How does a helical minibinder grip a surface made largely of loops? The site considered here, on a CopG family transcriptional regulator from Neisseriales, is rich in glycine, proline, methionine and cysteine. It offers nonpolar patches and polar backbone groups side by side, with few charges.

The target sequence is MKPAFQHLATATLFALSTAAWAGPQATLYKSPGCGCCGEHARYLEQQGWQIRQIESNDMSAIKTRYGTAAAPSCHTLVVGKYAIEGHVPVAAIDKLLKQQPKNVKAISAPGMPANSPGMGPYTPGTIDVVAVDAAGKVKPWGKF

The starting binder, 80 residues long, is ERRRREAFLRAMRRLYERARRLPSSREALRYILRALEELIEYAEDLRYAYYYLKRYPDPREALRYVESYYNFYRRRYRRR

Predicted starting complex, target first:
């Protein structure tokens, strides 16, 4: 006489691990009430970036600390060891993060260029971006 | 705050309309720089546009910059 043993099928629930898409993580420094800074942050977030925004009453000190003072704009974004100054197109940042150049501390779209991302309708290939080295020397990075 | 925003938008529109009617782009750039310097009081972020255009003058692009800034602030203030 064989005892029939009922094994409850353990339903292995595949935990839906939605691997959070680990887009770049960055800190954005801005003056209180900078509206265009928030629009640039939103532009990057639409590209999968995760951005923490920090208000500073001394943006000059922020730019000196992160090496963007020679080519300044309205906000300073910090990602890894690099700083991104102003309304830089994501393609310029992607190039920087892919190439990891040792002789670059920051890239910048100085001022608030017309139709840069977050300032208005953006057309790829129209925004001059510069690189800044540790000594504050400015040279072309490209047109994005 | 509403009154201040409306005065600012009117000043930005006037800046654009006056600058586009000047006979040369160099005259337009000079007018834009003077007007932007005064407008920083109303929108502090314009200091970066002013200092950039002053340091790297581009007479042919200056009017497009002003148009872009006016459109940006007009959309921004229409929201809230």
């Amino acid at each position: 006489m064989k005892p029939a043993f009922q094994h409850l099928a353990t339903a292995t629930l595949f935990a839906l691990s939605t691997a959070a898409w680990a887009g770049p993580q960055a800190t954005l420094y801005k003056s209180p009430g900078c509206g265009c800074c928030g629009e640039h942050a939103r532009y990057l977030e639409q590209q999968g970036w995760q951005i923490r925004q920090i208000e500073s009453n001394d943006m000059s000190a922020i730019k000196t600390r992160y090496g963007t003072a020679a080519a300044p704009s309205c906000h300073t974004l910090v990602v890894g060891k690099y700083a991104i100054e102003g309304h830089v197109p994501v393609a310029a940042i992607d190039k920087l993060l892919k190439q990891q150049p040792k002789n670059v501390k920051a890239i910048s779209a100085p001022g608030m260029p017309a139709n840069s991302p977050g300032m208005g309708p953006y057309t790829p290939g129209t925004i001059d971006v510069v690189a800044v080295d540790a000594a504050g020397k400015v040279k072309p990075w490209g047109k994005f | 705050e509403r009154r201040r925003r409306e005065a600012f938008l009117r000043a930005m529109r006037r800046l654009y309309e006056r600058a586009r009617r000047l006979p040369s782009s160099r005259e337009a750039l000079r007018y834009i720089l003077r007007a932007l310097e005064e407008l920083i009081e109303y929108a502090e972020d314009l200091r970066y546009a002013y200092y950039y255009l002053k340091r790297y003058p581009d007479p042919r692009e200056a009017l497009r910059y002003v148009e872009s800034y006016y459109n940006f602030y007009r959309r921004r203030y229409r929201r809230r």

All structures and binding effects described here are computed predictions, and none is an experimental result. Each design is made from the best so far, called the baseline, and compared with it. Mutations always refer to the binder, which begins without a reliable placement on the target.

The first design combines Asp45Trp and Arg55Leu in helix 3, replacing two charged residues whose contacts cannot be assigned. It ranks lower than the start. The placement stays uncertain, so this added nonpolar surface is apparently not enough to anchor the binder.

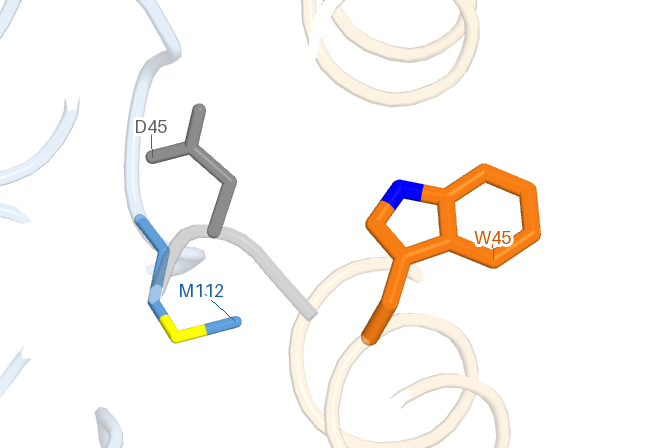
Asp45Trp near target Met112, with the old binder overlaid on the new pose, the old side chain gray, the new one orange and target residues blue. Here and below, any dashes link polar atoms that lie close in one sampled model; the text goes by what most predictions agree on, which may be fewer bonds.

Next come Tyr52Ile in helix 3 and Arg64Lys in helix 4, again at residues with no known partners. This pair also ranks lower. One mutation removes a ring and the other preserves a charge, but without a dependable pose neither can be blamed.

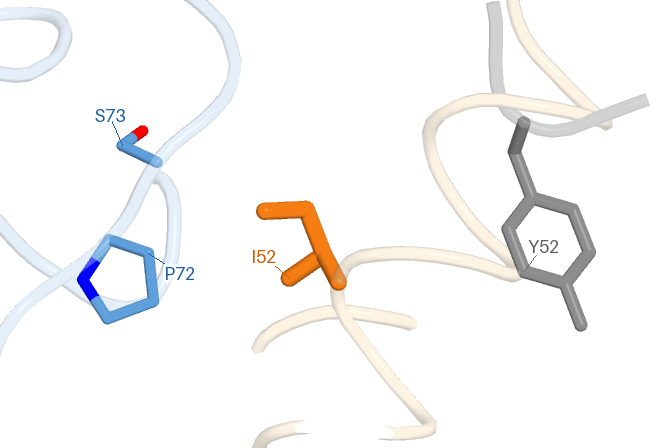
Tyr52Ile beside target Pro72 and Ser73, overlaid on the new pose.

Tyr65Leu and Tyr69Asp remove two helix 4 tyrosines whose contacts are undefined. The design ranks lower and finds no settled position. Losing aromatic surface may matter, though no contacts are available to support that idea.

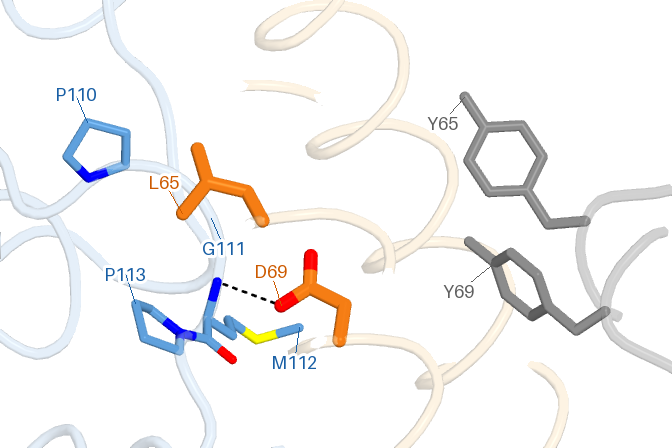
Tyr65Leu and Tyr69Asp with target Pro110 through Pro113, overlaid on the new pose.

Tyr48Arg and Arg76Lys exchange a ring for a positive charge and one basic side chain for another, at positions lacking assigned contacts. The result ranks below the baseline. Its pose is unresolved too, leaving the cause open.

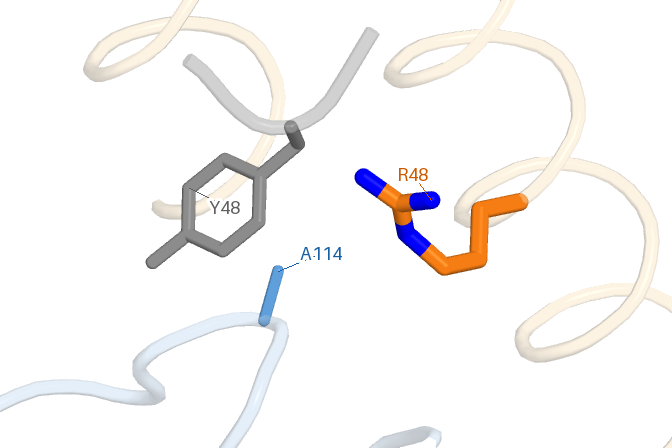
Tyr48Arg near target Ala114, overlaid on the new pose.

Leu46Trp with Tyr48Ile effectively moves aromatic bulk along helix 3, where neither original residue has a known partner. Again the design ranks lower. No trustworthy interface emerges, and the starting sequence remains the baseline.

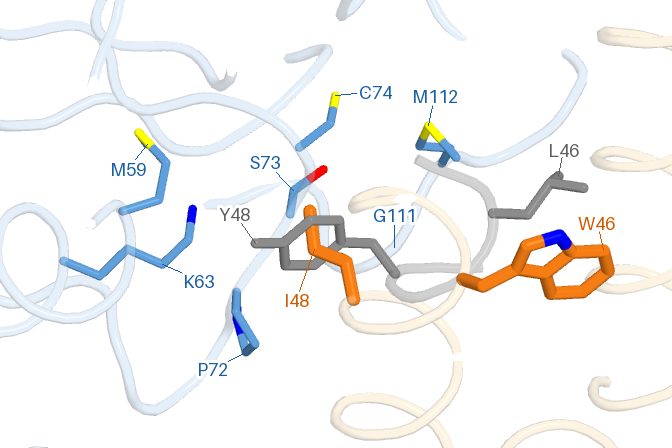
Tyr48Ile and Leu46Trp with target residues including Met59, Lys63, Pro72 and Cys74.

Asp45Tyr alone replaces a small carboxylate, its contacts unknown, with a phenol ring. It ranks lower. As in the design carrying tryptophan here, an aromatic side chain fails to establish a clear placement.

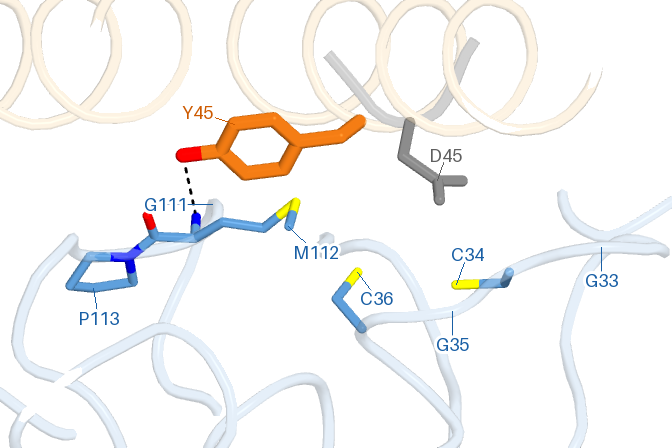
Asp45Tyr with target Gly33 through Cys36 and Gly111 through Pro113.

Arg75Trp changes a flexible helix 4 arginine that has no defined partner. This design ranks higher, and the binder now has a credible pose, with Trp75 lying against target Glu39, Gly120 and Pro121. A broad, rigid indole plausibly suits the shallow surface that glycine and proline provide. Trp75 is carried forward.

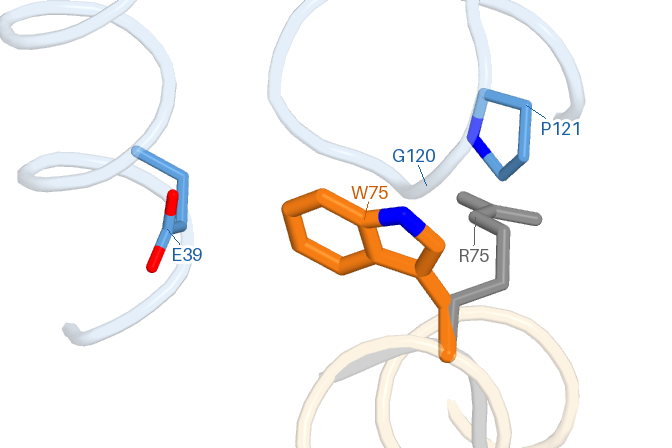
Arg75Trp with target Glu39, Gly120 and Pro121, overlaid on the new pose.

Leu53Ala is paired with Arg76Tyr. In the baseline, Leu53 makes no consistent target contact, while Arg76 grazes target Gly35 and Glu39. The pair ranks lower, and the placement becomes uncertain again. Leu53 might support the binder's own fold, but the two effects cannot be separated.

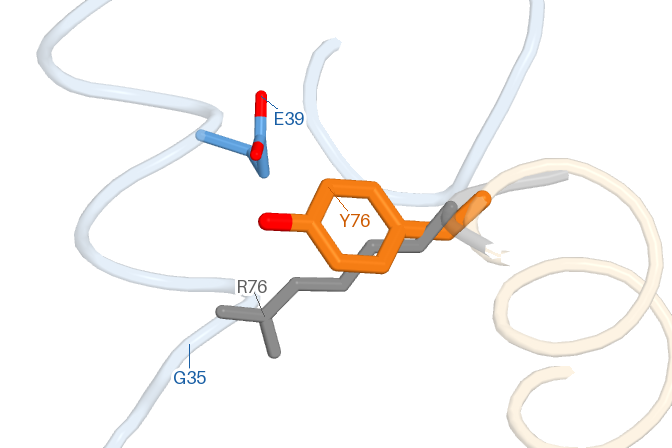
Arg76Tyr near target Gly35 and Glu39, with the variant overlaid on the earlier pose.

Arg76Tyr is then combined with Ser68Gly. Arg76 has the same light contacts, and Ser68 hydrogen bonds to the backbone of target Met112 and Ala114. The design ranks far higher, and both mutations enter the baseline. Tyr76 rests on target Gly35, while Gly68 only brushes target Ala114 and Met119. Elsewhere, binder Tyr69 gains a hydrogen bond to the backbone of target Met112, and binder Tyr48 reaches target Pro72. Binder Asp45 loses its hydrogen bond to the backbone of target Gly35 but meets target Cys74. Removing the serine side chain may let the helices seat better, although glycine is never tested alone.

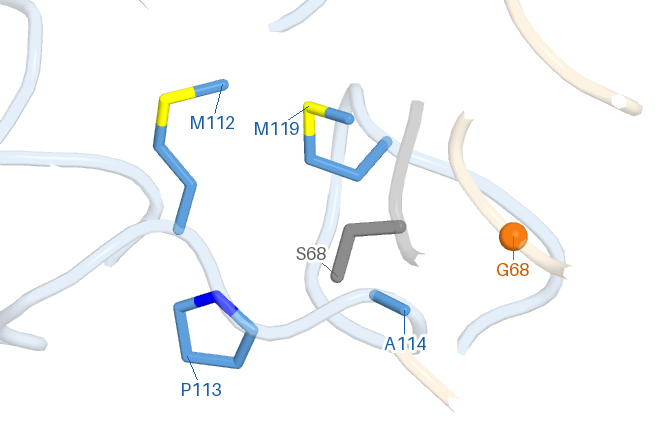
Ser68Gly with target Met112, Pro113, Ala114 and Met119.

Tyr48Ser shrinks a side chain that lies across target Lys63, Pro72, Ser73 and Cys74. It ranks far lower, and the binder no longer has a reliable position. Serine retains a hydroxyl but cannot span this patch, which suggests that the ring's reach and packing help anchor helix 3.

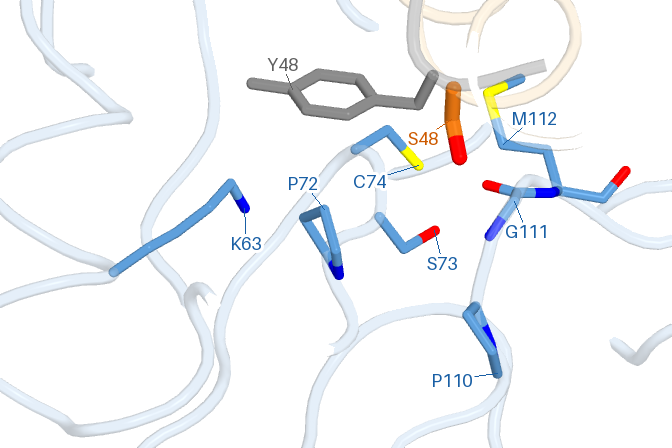
Tyr48Ser overlaid on the earlier pose, with target residues including Lys63, Pro72, Ser73 and Cys74.

Tyr65Phe removes just the hydroxyl from a ring touching target Met112 and Pro113. The design ranks far lower. Phe65 contacts target Pro110, Gly111 and Pro113, and binder Arg64 gains a backbone hydrogen bond with target Ala114. However, binder Tyr69 loses its bond to target Met112, and binder Asp45 leaves target Cys34. The hydroxyl may help hold the ring where its neighbours fit best, though it has no identified hydrogen bond partner.

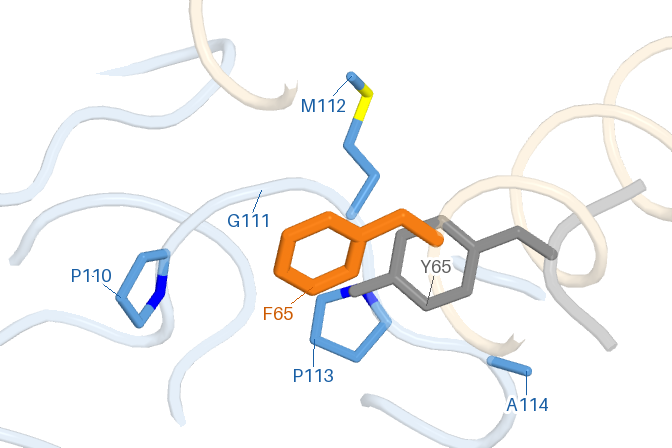
Tyr65Phe beside target Pro110 through Ala114.

Tyr69Val alters the residue that hydrogen bonds to the backbone of target Met112 and nestles against target Met112 and Met119. This too ranks far lower. Val69 keeps only the packing with Met112, and binder Tyr48 and Tyr52 lose touch with target Cys74 and Gly111, respectively. Tyrosine probably suits this spot because it can both cover methionines and reach a polar backbone group.

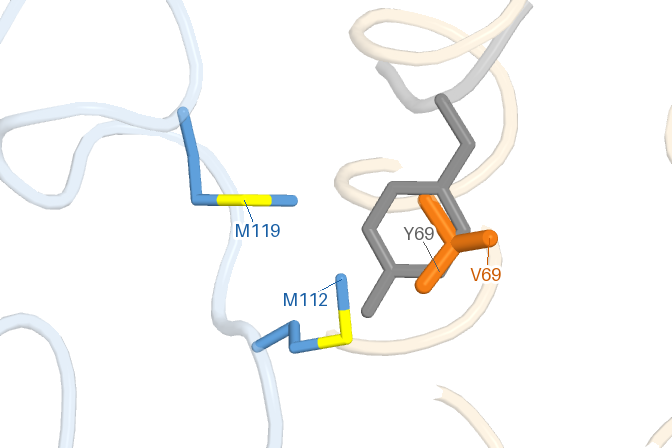
Tyr69Val with target Met112 and Met119.

Tyr48Trp enlarges the ring that covers target Lys63 and Pro72 through Cys74. The design ranks lower. Trp48 keeps that loop stretch but trades target Lys63 for Met112, and the binder shifts, taking its Tyr52 off target Pro110 and Gly111. Together with the serine result, this suggests a preference for tyrosine's particular size and shape.

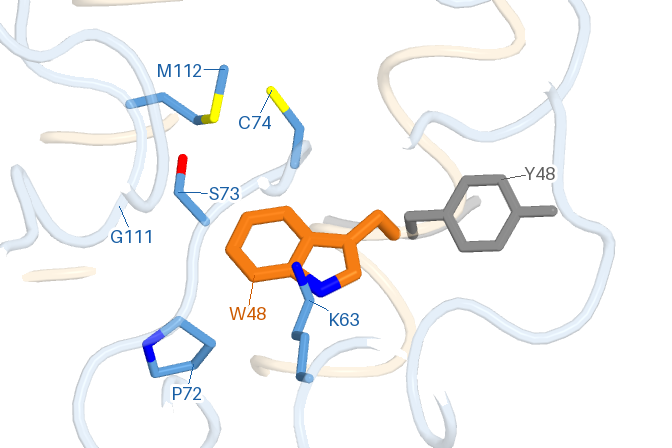
Tyr48Trp overlaid on the new pose, with target residues including Lys63, Pro72, Cys74 and Met112.

Asp45Leu and Tyr76Trp come together. Asp45 sits against target Cys34, Cys74 and Met112, and Tyr76 against target Gly35. Their replacement ranks far lower. Leu45 keeps the same partners and Trp76 adds target Glu39, but the pose moves, and binder Tyr69 loses its hydrogen bond to target Met112 and its contact with target Met119. The disruption elsewhere may outweigh any local gain.

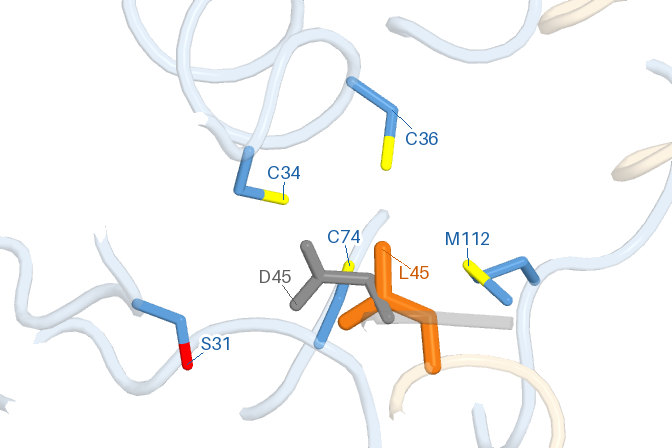
Asp45Leu among target Ser31, Cys34, Cys36, Cys74 and Met112.

Glu44Leu and Tyr51Glu change two helix 3 residues that have no persistent contact with the target. The design ranks higher and becomes the baseline. Leu44 just reaches target Ser31, and Glu51 has no regular partner, so the contacts do little to explain the gain. Moving a negative charge along the helix might benefit the binder itself.

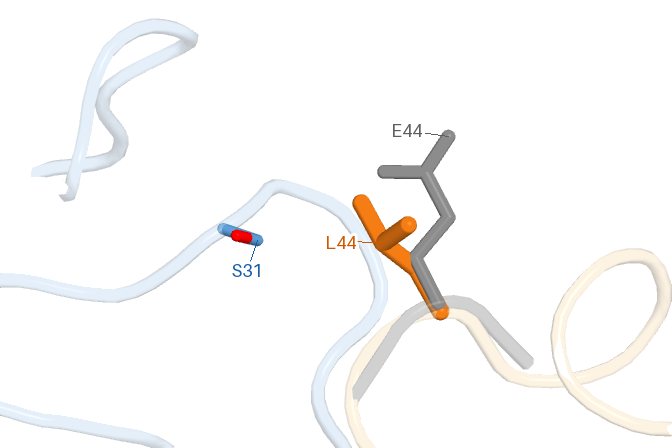
Glu44Leu near target Ser31.

Tyr65Phe now appears with Phe72Leu. In this baseline Tyr65 touches target Pro113, and Phe72 covers target Cys36, Glu39 and Met119. The combination ranks far lower. Leu72 no longer reaches Glu39, Phe65 adds target Pro110 and Gly111, and the binder shifts. Its Tyr69 loses a hydrogen bond to the backbone of target Gly111, and its Glu61 approaches the like charge of target Asp128. Since Tyr65Phe was already costly alone, the share due to Phe72Leu is unclear.

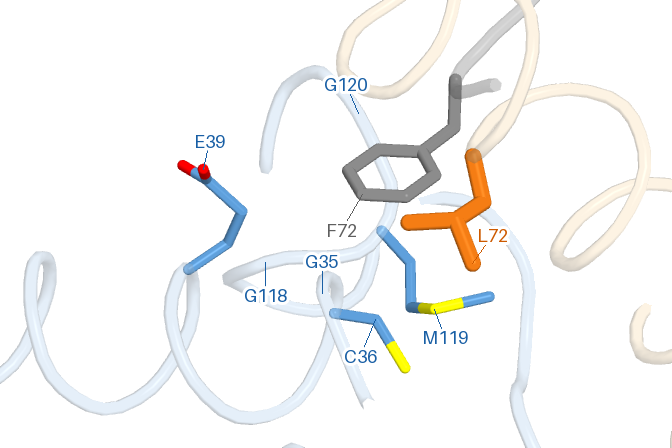
Phe72Leu with target residues including Cys36, Glu39 and Met119.

Asp45Glu lengthens the acid lying against target Cys34 and Cys74, while Leu46Ala trims a residue with no lasting target contact. The design ranks far lower and cannot be placed with confidence. Glutamate may crowd the cysteines, or alanine may weaken the binder's internal packing.

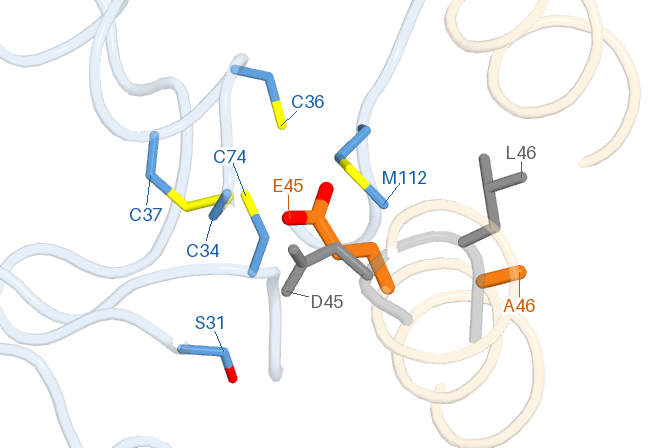
Asp45Glu and Leu46Ala with target residues including Cys34, Cys36, Cys37 and Cys74.

Asp45Glu is also tried with Tyr65Asp, altering both the contact with those target cysteines and the ring on target Pro113. Once more the result ranks far lower, with no dependable pose. The shared glutamate is a suspect, but losing the tyrosine could equally account for the drop.

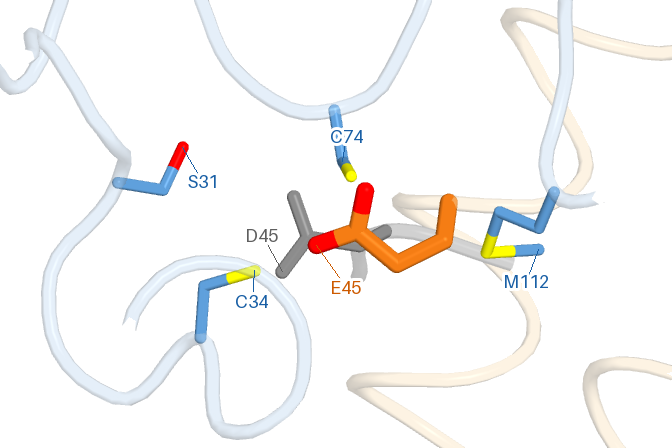
Asp45Glu with target Ser31, Cys34, Cys74 and Met112.

Pro23Arg changes a loop residue without a steady target partner, and is joined by Tyr65Asp at the contact with target Pro113. This design ranks far lower. Arg23 likewise finds no partner. Asp65 hydrogen bonds to the backbone of target Ala114, but the proline contact disappears, as does the bond from binder Tyr69 to target Gly111. The new hydrogen bond probably cannot replace the ring's packing, although the loop mutation may contribute.

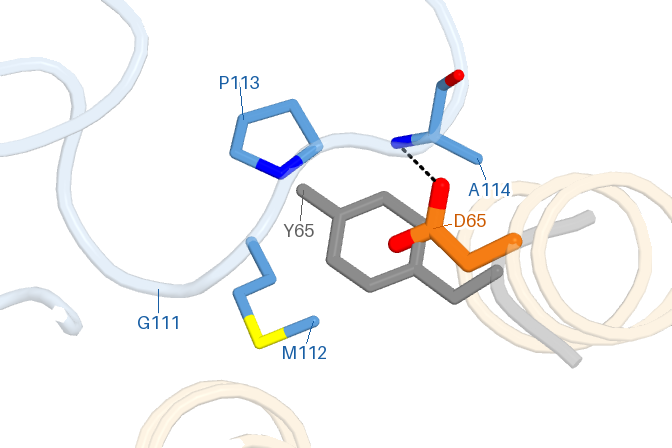
Tyr65Asp beside target Gly111 through Ala114.

The best design overall carries Glu44Leu, Tyr51Glu, Ser68Gly, Arg75Trp and Arg76Tyr. It ranks far higher than the start, and its interface is predicted with confidence.

Its sequence is ERRRREAFLRAMRRLYERARRLPSSREALRYILRALEELIEYALDLRYAYEYLKRYPDPREALRYVEGYYNFYRWYYRRR

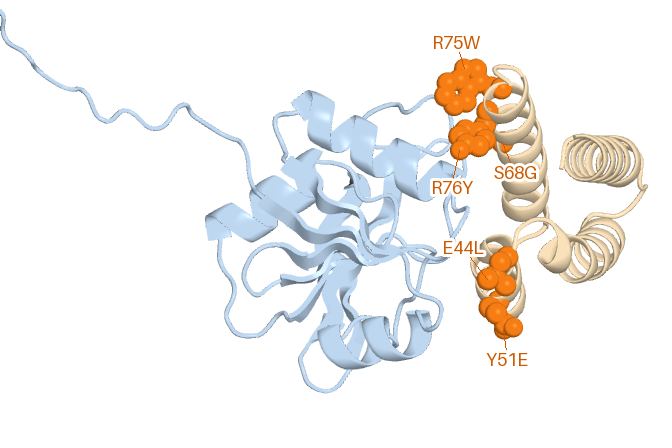
The final complex, with the target pale blue, the binder pale orange and side chains that differ from the start as orange spheres.

For this target, the predictions favor an aromatic face spread across binder helices 3 and 4. On helix 3, Tyr48 spans target Lys63 and Pro72 through Cys74, while Tyr52 covers target Pro110 and Gly111. The short Asp45 fits against target Cys34 and Cys74, and every design replacing it ranks lower, though most carry a second mutation.

On helix 4, the predictions favor Tyr65, hydroxyl included, against target Pro113. They also favor Tyr69, which contacts target Met112 and Met119 and hydrogen bonds to the backbone of target Gly111 and Met112. Binder Phe72 covers target Cys36, Glu39 and Met119, Trp75 lies on target Glu39, and Tyr76 meets target Gly35. Only Trp75 is shown to help on its own, whereas Gly68 with Tyr76, and Leu44 with Glu51, are supported as pairs.

The changes to avoid are shrinking the tyrosines at binder positions 48, 65 and 69, enlarging positions 45 and 48, and treating aromatic residues as interchangeable. Predicted binding fares best when the rings fit together and Tyr69 keeps its hydrogen bonds to the target backbone.